# Nanobody Contacts on the Copper Protein CopC

The target is CopC, a copper homeostasis periplasmic binding protein from Burkholderiales; the sequence shown may be one domain of it.

Target sequence: MKNLLTLSTLALATSLATSPAFAHAKLQSSNPADGAALATAPTELRLKYNEPVEIAMSSIKLIGPGNAAVVTDKIAADPRDDKALVQPLPKLAPGEYRVQWNTMGRDGHHTKGEIRFTVK

Starting nanobody, with residues numbered sequentially along the chain: QVQLQESGGGLVQPGGSLRLSCAASGSTFSKGVVGWYRQTPGNQRELVATIFAGGYKYYADSLKGRFTISRENAENTVYLQMNSLKPEDTAIYYCKYTELDPDGVLLEYWGQGTQVTVSS

In silico complex, binder last:
Amino acid sequence: MKNLLTLSTLALATSLATSPAFAHAKLQSSNPADGAALATAPTELRLKYNEPVEIAMSSIKLIGPGNAAVVTDKIAADPRDDKALVQPLPKLAPGEYRVQWNTMGRDGHHTKGEIRFTVK
Amino acid sequence: QVQLQESGGGLVQPGGSLRLSCAASGSTFSKGVVGWYRQTPGNQRELVATIFAGGYKYYADSLKGRFTISRENAENTVYLQMNSLKPEDTAIYYCKYTELDPDGVLLEYWGQGTQVTVSS
Repeated sequence: MKNLLTLSTLALATSLATSPAFAHAKLQSSNPADGAALATAPTELRLKYNEPVEIAMSSIKLIGPGNAAVVTDKIAADPRDDKALVQPLPKLAPGEYRVQWNTMGRDGHHTKGEIRFTVK
Repeated sequence: QVQLQESGGGLVQPGGSLRLSCAASGSTFSKGVVGWYRQTPGNQRELVATIFAGGYKYYADSLKGRFTISRENAENTVYLQMNSLKPEDTAIYYCKYTELDPDGVLLEYWGQGTQVTVSS
């Protein structure tokens, strides 16, 4: 709550001038879930955000065992859910994978993050 | 290499209007996202308006109804029409262009800024 104390200190100057708390796209969930260990390699990755995202300003990099970049098809939008990005995946060998994502919400701010999963 | 040049700033009385222009060279605006930002001394740049590649427009809540962003692809130019100007609109206005390169890397380009001064 340091920000609330700062807001209280600045109540005379900037009490609501702080950025909106939820204006930026934030990853809500993913399939595979972050940290998942899977017996069967997934055929797609699904990232779900708290607000609509712009697919033209979104990217997903998949990094496999040995820091090898995995070649993937283009990411896709879900026509029924503008908060989701869908990444078709090639056949994945067993190992640890890192998913590095970038996206942009409708307020024009970009955000990025990483999730991980393992294929047994 | 993309370069951006803003123009159209100046001194105006309260209630007046200005139209800012952002012209790009070295690339076209059609692939990415263009935003107008403004900055007062001692503060961070704040988003004013955004126009996306597909034509969707976003405006900061406090500025809705007074400002209009538009894009003229034939001239490779984005405009910000500012009406009903107030002293608190006094700031340096910056154009930002954002696109993804073929490798999915976010590229940002900023203009040099144009000063808008509303009266006194």

Everything said here about structure or binding comes from computed models, and none of it has been measured.

## Leu100, Tyr58 and Phe52

The first mutant combined two CDR3 mutations, Leu100→Ile/Asp103→His. Its modelled interface deteriorated relative to the starting design, which remained the parent. In the parent, the binder's Leu100 packed against Met57 and Ser58 of the target, while Asp103 had no steady partner. The mutant was not placed reliably, so its new contacts cannot be read. Isoleucine is as greasy as leucine but branched differently, so shape may have mattered at position 100, though His103 could also have contributed.

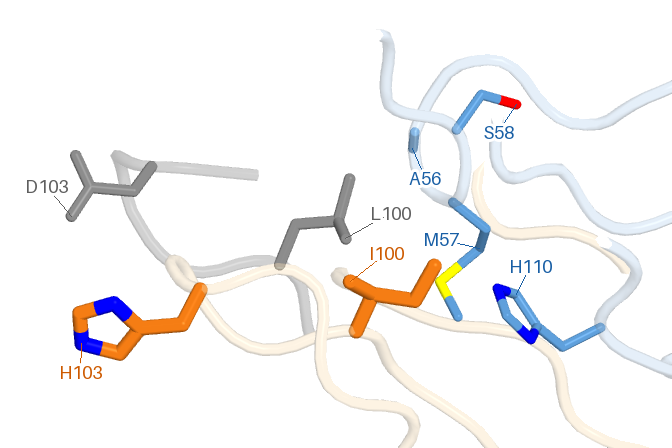
Close-up of Leu100→Ile/Asp103→His, with the old side chains in gray, the new ones in orange and the target's Ala56, Met57, Ser58 and His110 in blue. Only one of the repeated predictions is pictured each time, with dashes for its possible hydrogen bonds; the text follows the consensus of the predictions, so the two can differ.

Tyr58→Glu in CDR2 was then joined with Leu100→Val in CDR3. This mutant was predicted to diminish binding, and the starting design stayed the parent. Tyr58 had rested on the target's Arg106 and Asp107, and Leu100 on Met57 and Ser58; neither replacement could be located with confidence. An acidic Glu58 would probably be unwelcome beside Asp107, although Arg106 might have offset that. Valine is also smaller than leucine, and the two effects cannot be separated.

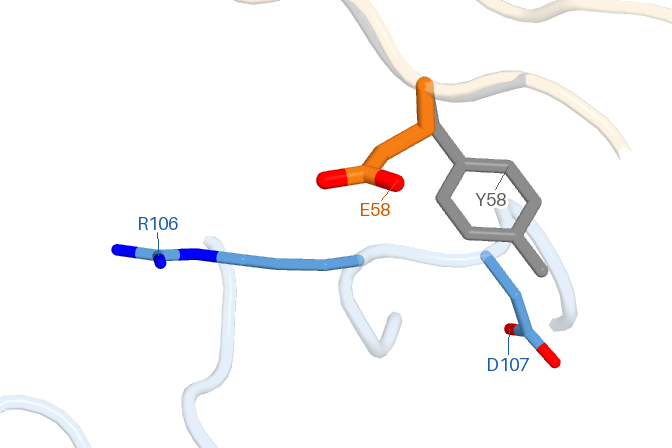
Close-up of Tyr58→Glu, laid onto the earlier design's pose, with the target's Arg106 and Asp107.

The next mutant carried Phe52→Ser in CDR2 and Glu99→Asp in CDR3. Its modelled interface was about level with the parent's, and the parent was kept. Phe52 had covered the target's Glu54, Met104 and Arg106, whereas Ser52 made only marginal contact with Glu54. Residue 99 grazed Met57 both before and after. The pose also moved: the binder's Thr50 side chain gained a hydrogen bond to the backbone of Arg106, while the backbone hydrogen bond from Gly104 to Ser59 disappeared. That new bond may have partly offset the lost aromatic packing.

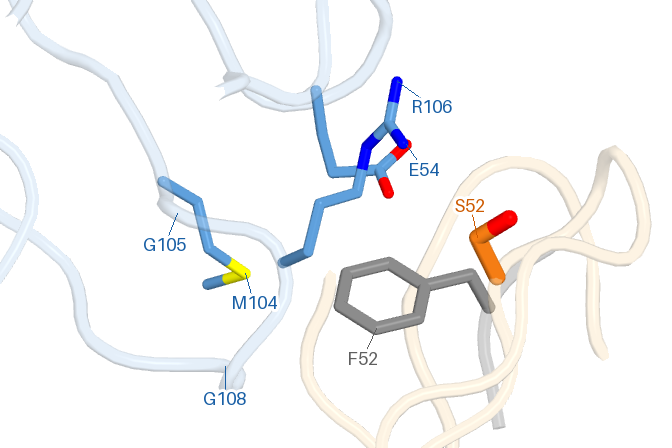
Close-up of Phe52→Ser, with the target's Glu54, Met104, Gly105, Arg106 and Gly108.

## The His110 Side and the Glu54–Arg106 Edge

Tyr58→Lys in CDR2 came together with Leu106→His in CDR3. The mutant was predicted to boost binding by a large margin, and it became the parent. Lys58 made only slight contact with Arg106 and Asp107, where Tyr58 had packed. Leu106 had sat against the target's Met57 and His110; His106 hydrogen-bonded through its side chain to the backbone of Met57 and packed on Asn102, Thr103 and His110. The binder's Glu108 also came to rest on His110. A polar ring probably suited these mixed surroundings better than a purely greasy chain, but the pair was never split.

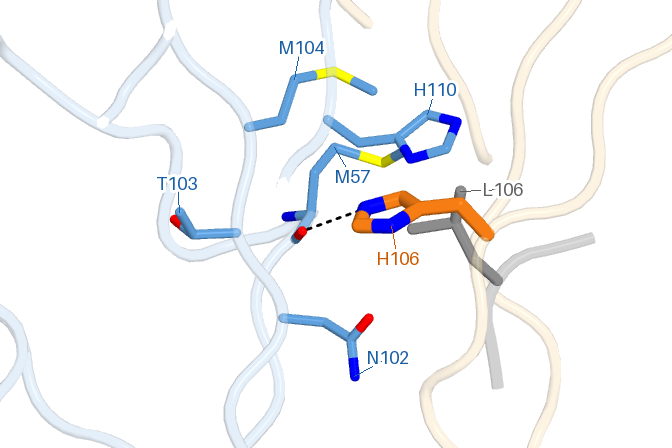
Close-up of Leu106→His, with the target's Met57, Asn102, Thr103, Met104 and His110.

Two CDR2 mutations followed, Ala53→Ile/Tyr56→Arg. The modelled interface improved again, and this mutant became the parent. Ala53 had lacked a steady partner, whereas Ile53 packed on the target's Ala56 and Met57. Tyr56 had lain on Arg106; Arg56 still did, which brought two positive charges close together, but it also formed a salt bridge with Glu54. Phe52 gained contact with Gly108. The added greasy contact and the opposite-charge pairing both plausibly helped, and their shares are unknown.

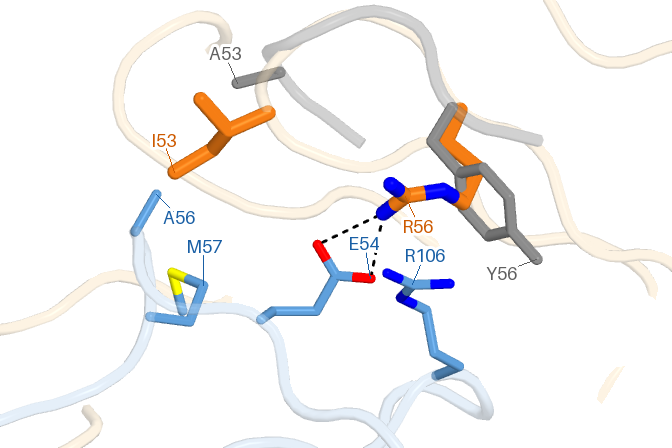
Close-up of Tyr56→Arg/Ala53→Ile, with the target's Glu54, Ala56, Met57 and Arg106.

## Around Met57

Val33→Ile in CDR1 was paired with Leu100→His in CDR3. The modelled interface deteriorated sharply, so the parent was unchanged. In that parent, Val33 packed on the target's Met57 and Met104, and Leu100 on Met57 and Ser58. The mutant's placement was too uncertain to show what replaced those contacts. Histidine is more polar than leucine and probably a poorer match for Met57, while the larger Ile33 may have been harder to fit.

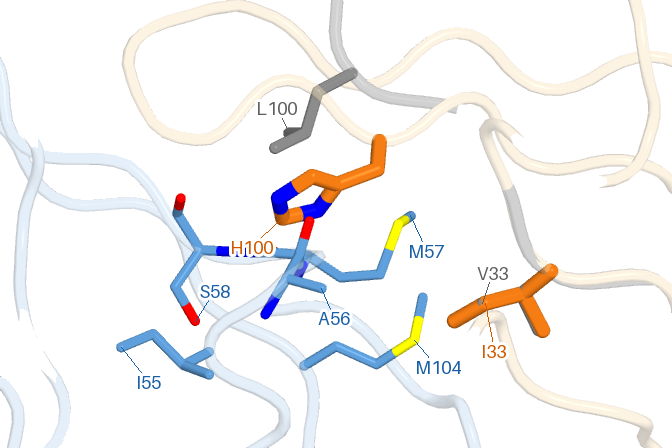
Close-up of Leu100→His/Val33→Ile, laid onto the earlier design's pose, with the target's Ile55, Ala56, Met57, Ser58 and Met104.

The mutant Ile53→Val/His106→Val changed CDR2 and CDR3 at once. It was predicted to diminish binding severely, and the parent stood. Val53 kept the packing of Ile53 on the target's Ala56 and Met57. Val106, by contrast, kept only His110, losing the hydrogen bond to the Met57 backbone and the packing on Asn102 and Thr103. Valine's side chain cannot hydrogen-bond, which makes position 106 the likelier source of the loss, though not a proven one.

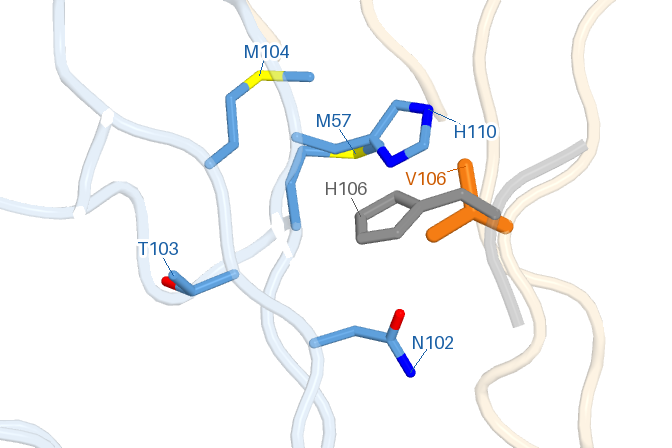
Close-up of His106→Val, with the target's Met57, Asn102, Thr103, Met104 and His110.

Both changes in the next mutant lay in CDR3: Leu100→Gln/Gly104→Leu. Predicted binding fell steeply, leaving the parent in place. Leu100 had packed on Met57 and Ser58, and the backbone of Gly104 had hydrogen-bonded to the target's Ser59 and Asn102. No dependable pose emerged for the mutant. Glutamine is polar where leucine had met Met57, and a bulky side chain in place of glycine may have disturbed the nearby backbone; either could have contributed.

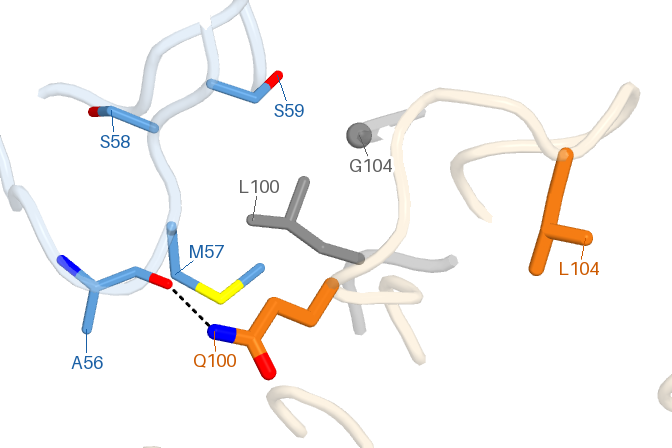
Close-up of Leu100→Gln/Gly104→Leu, with the target's Ala56, Met57, Ser58 and Ser59.

Gly32→Phe in CDR1 was combined with Leu100→Ser in CDR3. This too brought a large deterioration of the modelled interface, and the parent was retained. Gly32 had only brushed the target's Met57, while Leu100 packed on Met57 and Ser58. Neither new residue could be positioned reliably. Serine is small and polar, so it would be expected to cover Met57 poorly; the bulk of Phe32 may have added a separate problem.

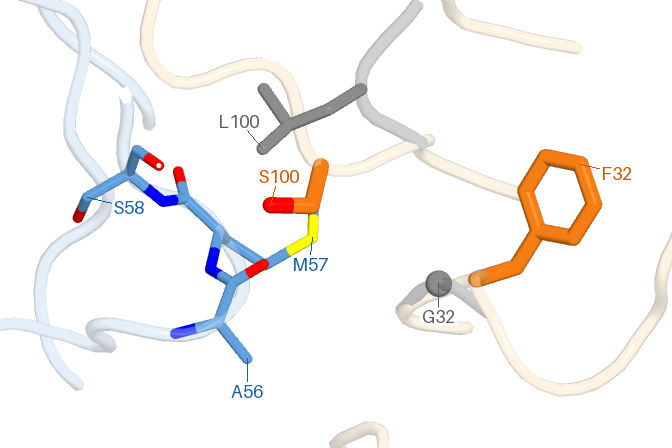
Close-up of Leu100→Ser/Gly32→Phe, laid onto the earlier design's pose, with the target's Ala56, Met57 and Ser58.

Leu100→Asp/Glu108→Asp placed two aspartates in CDR3. The mutant was predicted to bind far less well than the parent, which was kept. Leu100 had its usual packing on Met57 and Ser58, and Glu108 hydrogen-bonded to and packed on the target's His110. The model gave no trustworthy position for either aspartate. A charged side chain is a poor substitute for leucine against methionine, which may explain much of the loss, but this mutant alone could not clear Asp108 of blame.

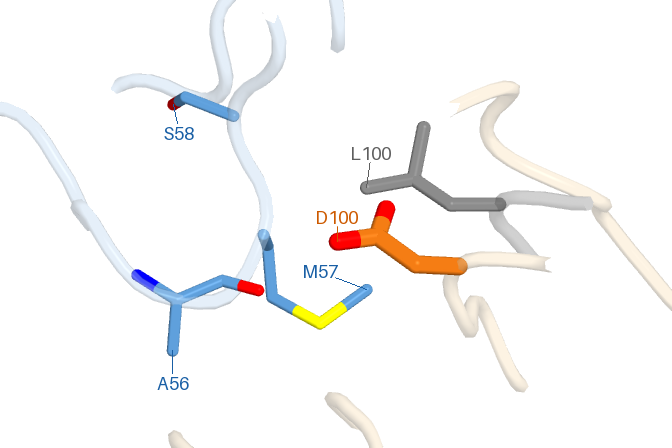
Close-up of Leu100→Asp, with the target's Ala56, Met57 and Ser58.

## The Asp107 and His110 Contacts

Lys58→His in CDR2 was tried with Glu108→Asp in CDR3. The modelled interface improved, and the mutant became the parent. Lys58 had only skimmed Arg106, but His58 packed on the target's Asp107. Asp108 preserved both the hydrogen bond and the packing that Glu108 had made with His110. Leu47 and Thr50 also gained packing on Asp107, with a hydrogen bond from the Thr50 side chain to its backbone. Arg56 moved out of its close approach to Arg106, and Leu100 lost its contact with Ser58. The fuller engagement of Asp107 probably helped.

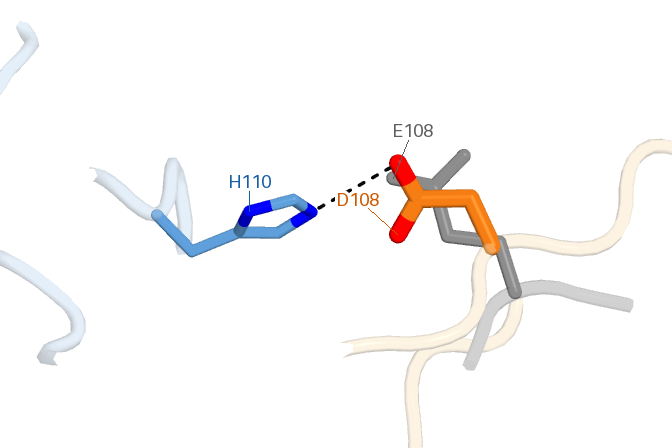
Close-up of Glu108→Asp, with the target's His110.

The next mutant joined Val33→Gly in CDR1 to His106→Glu in CDR3. A large drop in predicted binding followed, and the parent did not change. Val33 had packed on the target's Met57 and Met104; His106 had hydrogen-bonded to the Met57 backbone and packed on Asn102, Thr103 and His110. The mutant had no reliable placement. Glycine removes the greasy side chain at 33, and glutamate replaces a ring with a flexible, negatively charged chain, so both losses may have counted.

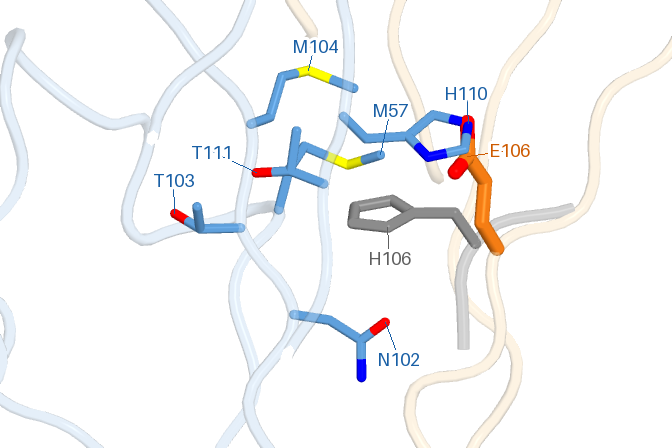
Close-up of His106→Glu, laid onto the earlier design's pose, with the target's Met57, Asn102, Thr103, Met104, His110 and Thr111.

Phe52→Leu and Arg56→Asn were tested together in CDR2. The mutant scarcely differed from the parent in predicted binding and was not carried forward. Phe52 had packed on the target's Glu54, Met104, Asp107 and Gly108; Leu52 met only Glu54 and Arg106. Arg56 had paired with Glu54 and hydrogen-bonded to the Arg106 backbone, whereas Asn56 found no steady partner. Leucine may have kept enough greasy surface to serve, but the contacts do not explain why losing the salt bridge cost so little.

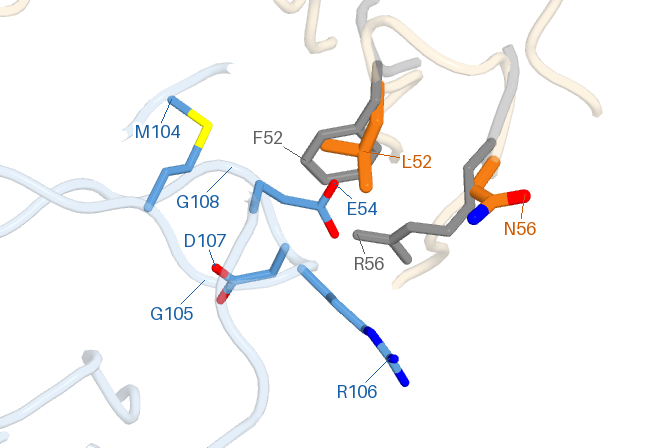
Close-up of Phe52→Leu/Arg56→Asn, with the target's Glu54, Met104, Gly105, Arg106, Asp107 and Gly108.

Phe52→Asp in CDR2 was then combined with Asp108→Ser in CDR3. The modelled interface deteriorated greatly, and the parent held. Asp52 still touched the target's Glu54 but set one negative charge near another, while Ser108 barely reached His110. The side-chain hydrogen bonds from Thr50 to the Asp107 backbone and from Arg56 to the Arg106 backbone were lost, though Tyr37 gained one to Asp107's backbone and His58 packed on Arg106. Charge repulsion at Glu54 and the weakened hold on His110 are both reasonable suspects.

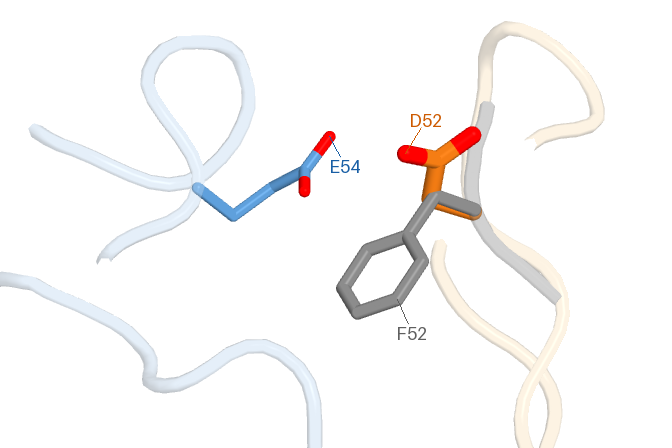
Close-up of Phe52→Asp, with the old binder laid onto the new pose and the target's Glu54 shown.

## CDR2 and CDR3 Across the Epitope

Lys57→Thr in CDR2 accompanied Glu99→Val in CDR3. Predicted binding was essentially unchanged, and the parent was kept. Residue 57 had no steady contact with the target in either version, and residue 99 only grazed Met57 in both. Leu100 regained its packing on Ser58. With so little contact at the two altered positions, a neutral result is unsurprising.

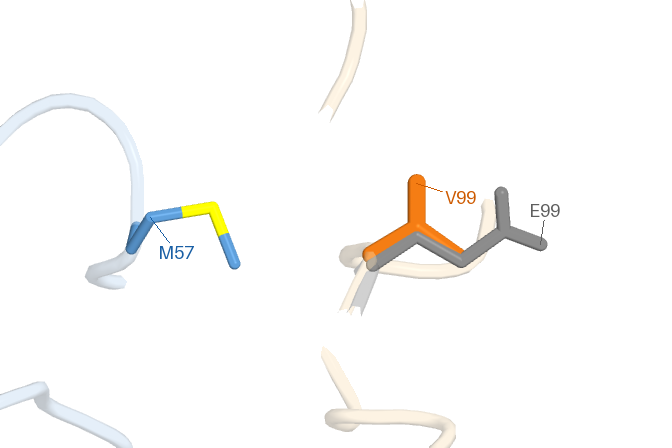
Close-up of Glu99→Val, with the target's Met57.

Two CDR3 mutations came next, His106→Thr/Asp108→Glu. The mutant was predicted to diminish binding strongly, so the parent remained. Thr106 kept packing on the target's His110 but gave up the Met57 backbone hydrogen bond and the contacts with Asn102 and Thr103. Glu108 preserved both interactions that Asp108 had made with His110. Gly104 lost its backbone hydrogen bond to Asn102, while Leu100 gained Ser58. Threonine's small size probably left the area around position 106 underfilled, though the pairing prevents a firm assignment.

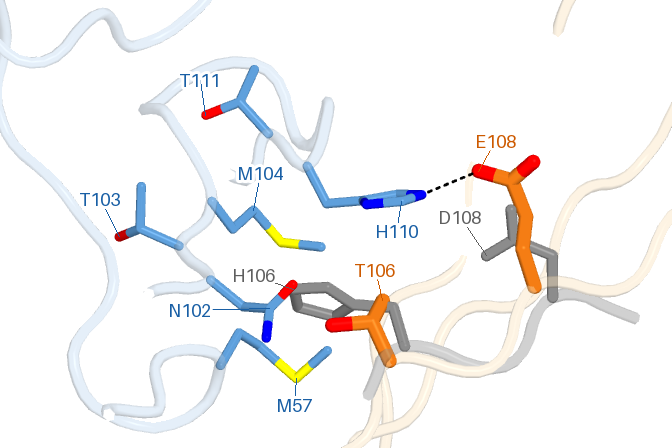
Close-up of His106→Thr/Asp108→Glu, with the target's Met57, Asn102, Thr103, Met104, His110 and Thr111.

Phe52→Gly/His58→Asn altered two CDR2 positions. The modelled interface deteriorated, and the parent was not replaced. Gly52 lost all the steady contacts of Phe52 with Glu54, Met104, Asp107 and Gly108. Asn58 exchanged packing on Asp107 for packing on Arg106 and a hydrogen bond to its backbone. Thr50 likewise switched its hydrogen bond from the Asp107 backbone to that of Arg106, and Arg56 drew close to the like-charged Arg106. The missing side chain at 52 may have cost more than the new polar contacts returned.

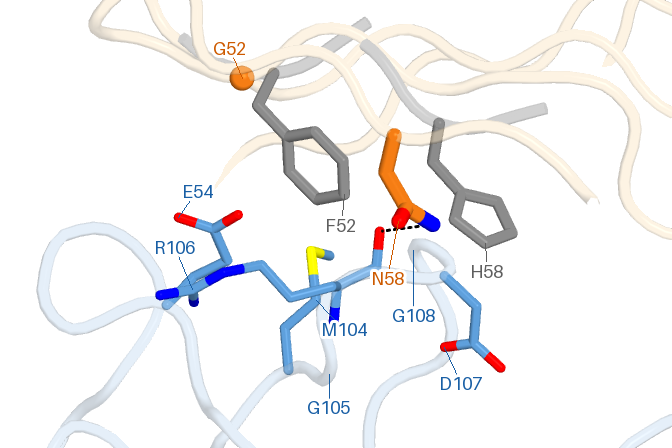
Close-up of Phe52→Gly/His58→Asn, with the target's Glu54, Met104, Gly105, Arg106, Asp107 and Gly108.

Thr50→His in CDR2 was joined with His106→Gln in CDR3. Predicted binding dropped by a wide margin, and the parent was retained. His50 kept a hydrogen bond to the Asp107 backbone but packed on Gly108 instead of Asp107. Gln106 hydrogen-bonded to the backbones of Met57 and Thr103, yet packed only on His110. Arg56 again approached Arg106, and Gly104 lost its bond to Asn102. Glutamine can match histidine's polarity but not its ring, which may be why hydrogen bonding did not suffice; the larger His50 may share the blame.

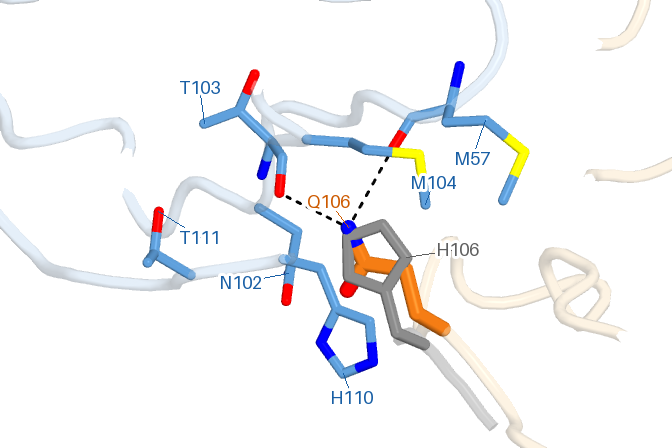
Close-up of His106→Gln, with the target's Met57, Asn102, Thr103, Met104, His110 and Thr111.

Gly32→Ile in CDR1 was paired with Gly104→Arg in CDR3. The modelled interface was much worse than the parent's, and the parent was kept. Ile32 lost the slight contact of Gly32 with the target's Met57. Arg104 maintained the backbone hydrogen bonds to Ser59 and Asn102, packed on Ser59 and added a side-chain hydrogen bond to the backbone of Ile60. These contacts do not account for the size of the decline.

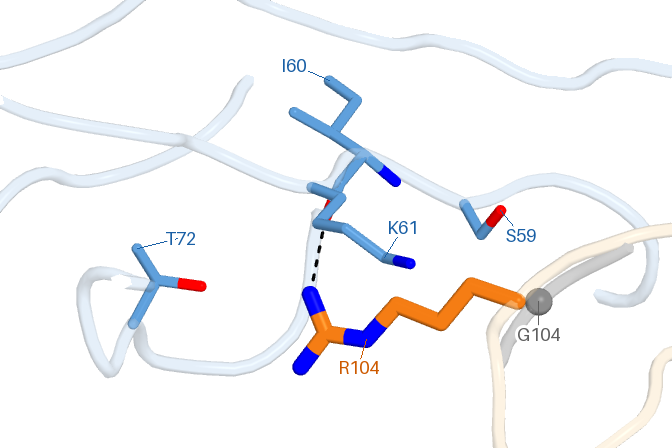
Close-up of Gly104→Arg, with the target's Ser59, Ile60, Lys61 and Thr72.

## The Assembled Interface

The best design overall was the mutant that introduced His58 and Asp108. It differed from the starting nanobody by Ala53→Ile, Tyr56→Arg, Tyr58→His, Leu106→His and Glu108→Asp, and its predicted binding was far better than that of the start.

Final nanobody: QVQLQESGGGLVQPGGSLRLSCAASGSTFSKGVVGWYRQTPGNQRELVATIFIGGRKHYADSLKGRFTISRENAENTVYLQMNSLKPEDTAIYYCKYTELDPDGVHLDYWGQGTQVTVSS

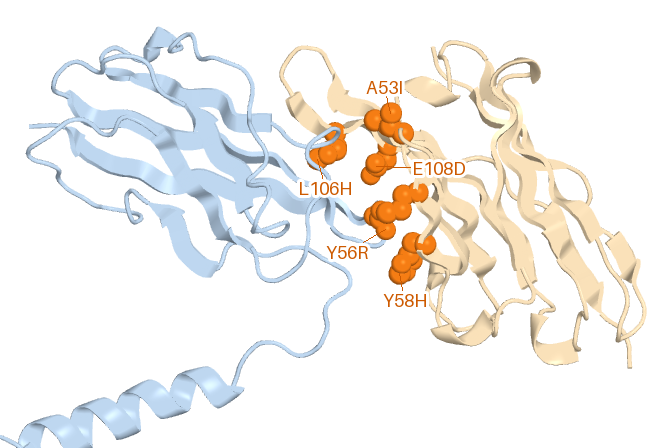
The whole final complex, with the target in pale blue, the binder in pale orange and the side chains that differ from the start as orange spheres.

## What CopC Wants from a Binder

The predictions favor a greasy centre on the target's Met57, flanked by polar contacts. Leucine at position 100 is the best-supported choice there: isoleucine, valine, histidine, glutamine, serine and aspartate all appeared in weaker mutants, though always with a second mutation. Val33 also belongs to this centre, and Ile53 appears to add to it.

At position 106, histidine is favored for combining a hydrogen bond to the Met57 backbone with packing on Asn102, Thr103 and His110. Valine, glutamate, threonine and glutamine all accompanied large losses. Nearby, an acidic residue at 108 suits His110; aspartate and glutamate made the same contacts, while serine barely reached it. Glycine at 104 seems the safer choice, as both larger replacements fell in much weaker pairs.

Along the Glu54–Asp107 edge, the predictions favor histidine at 58 to meet Asp107 and threonine at 50 to support it. Arg56 can pair with Glu54, but the level result with Asn56 suggests that this salt bridge is not essential. Position 52 is more forgiving: phenylalanine makes the broadest contact, and serine and leucine appeared in level pairs. Aspartate there is best avoided, since it faces Glu54 with a like charge, and glycine gives up the contact altogether. Because nearly every lesson comes from paired mutations, each is a preference to test singly rather than a settled rule.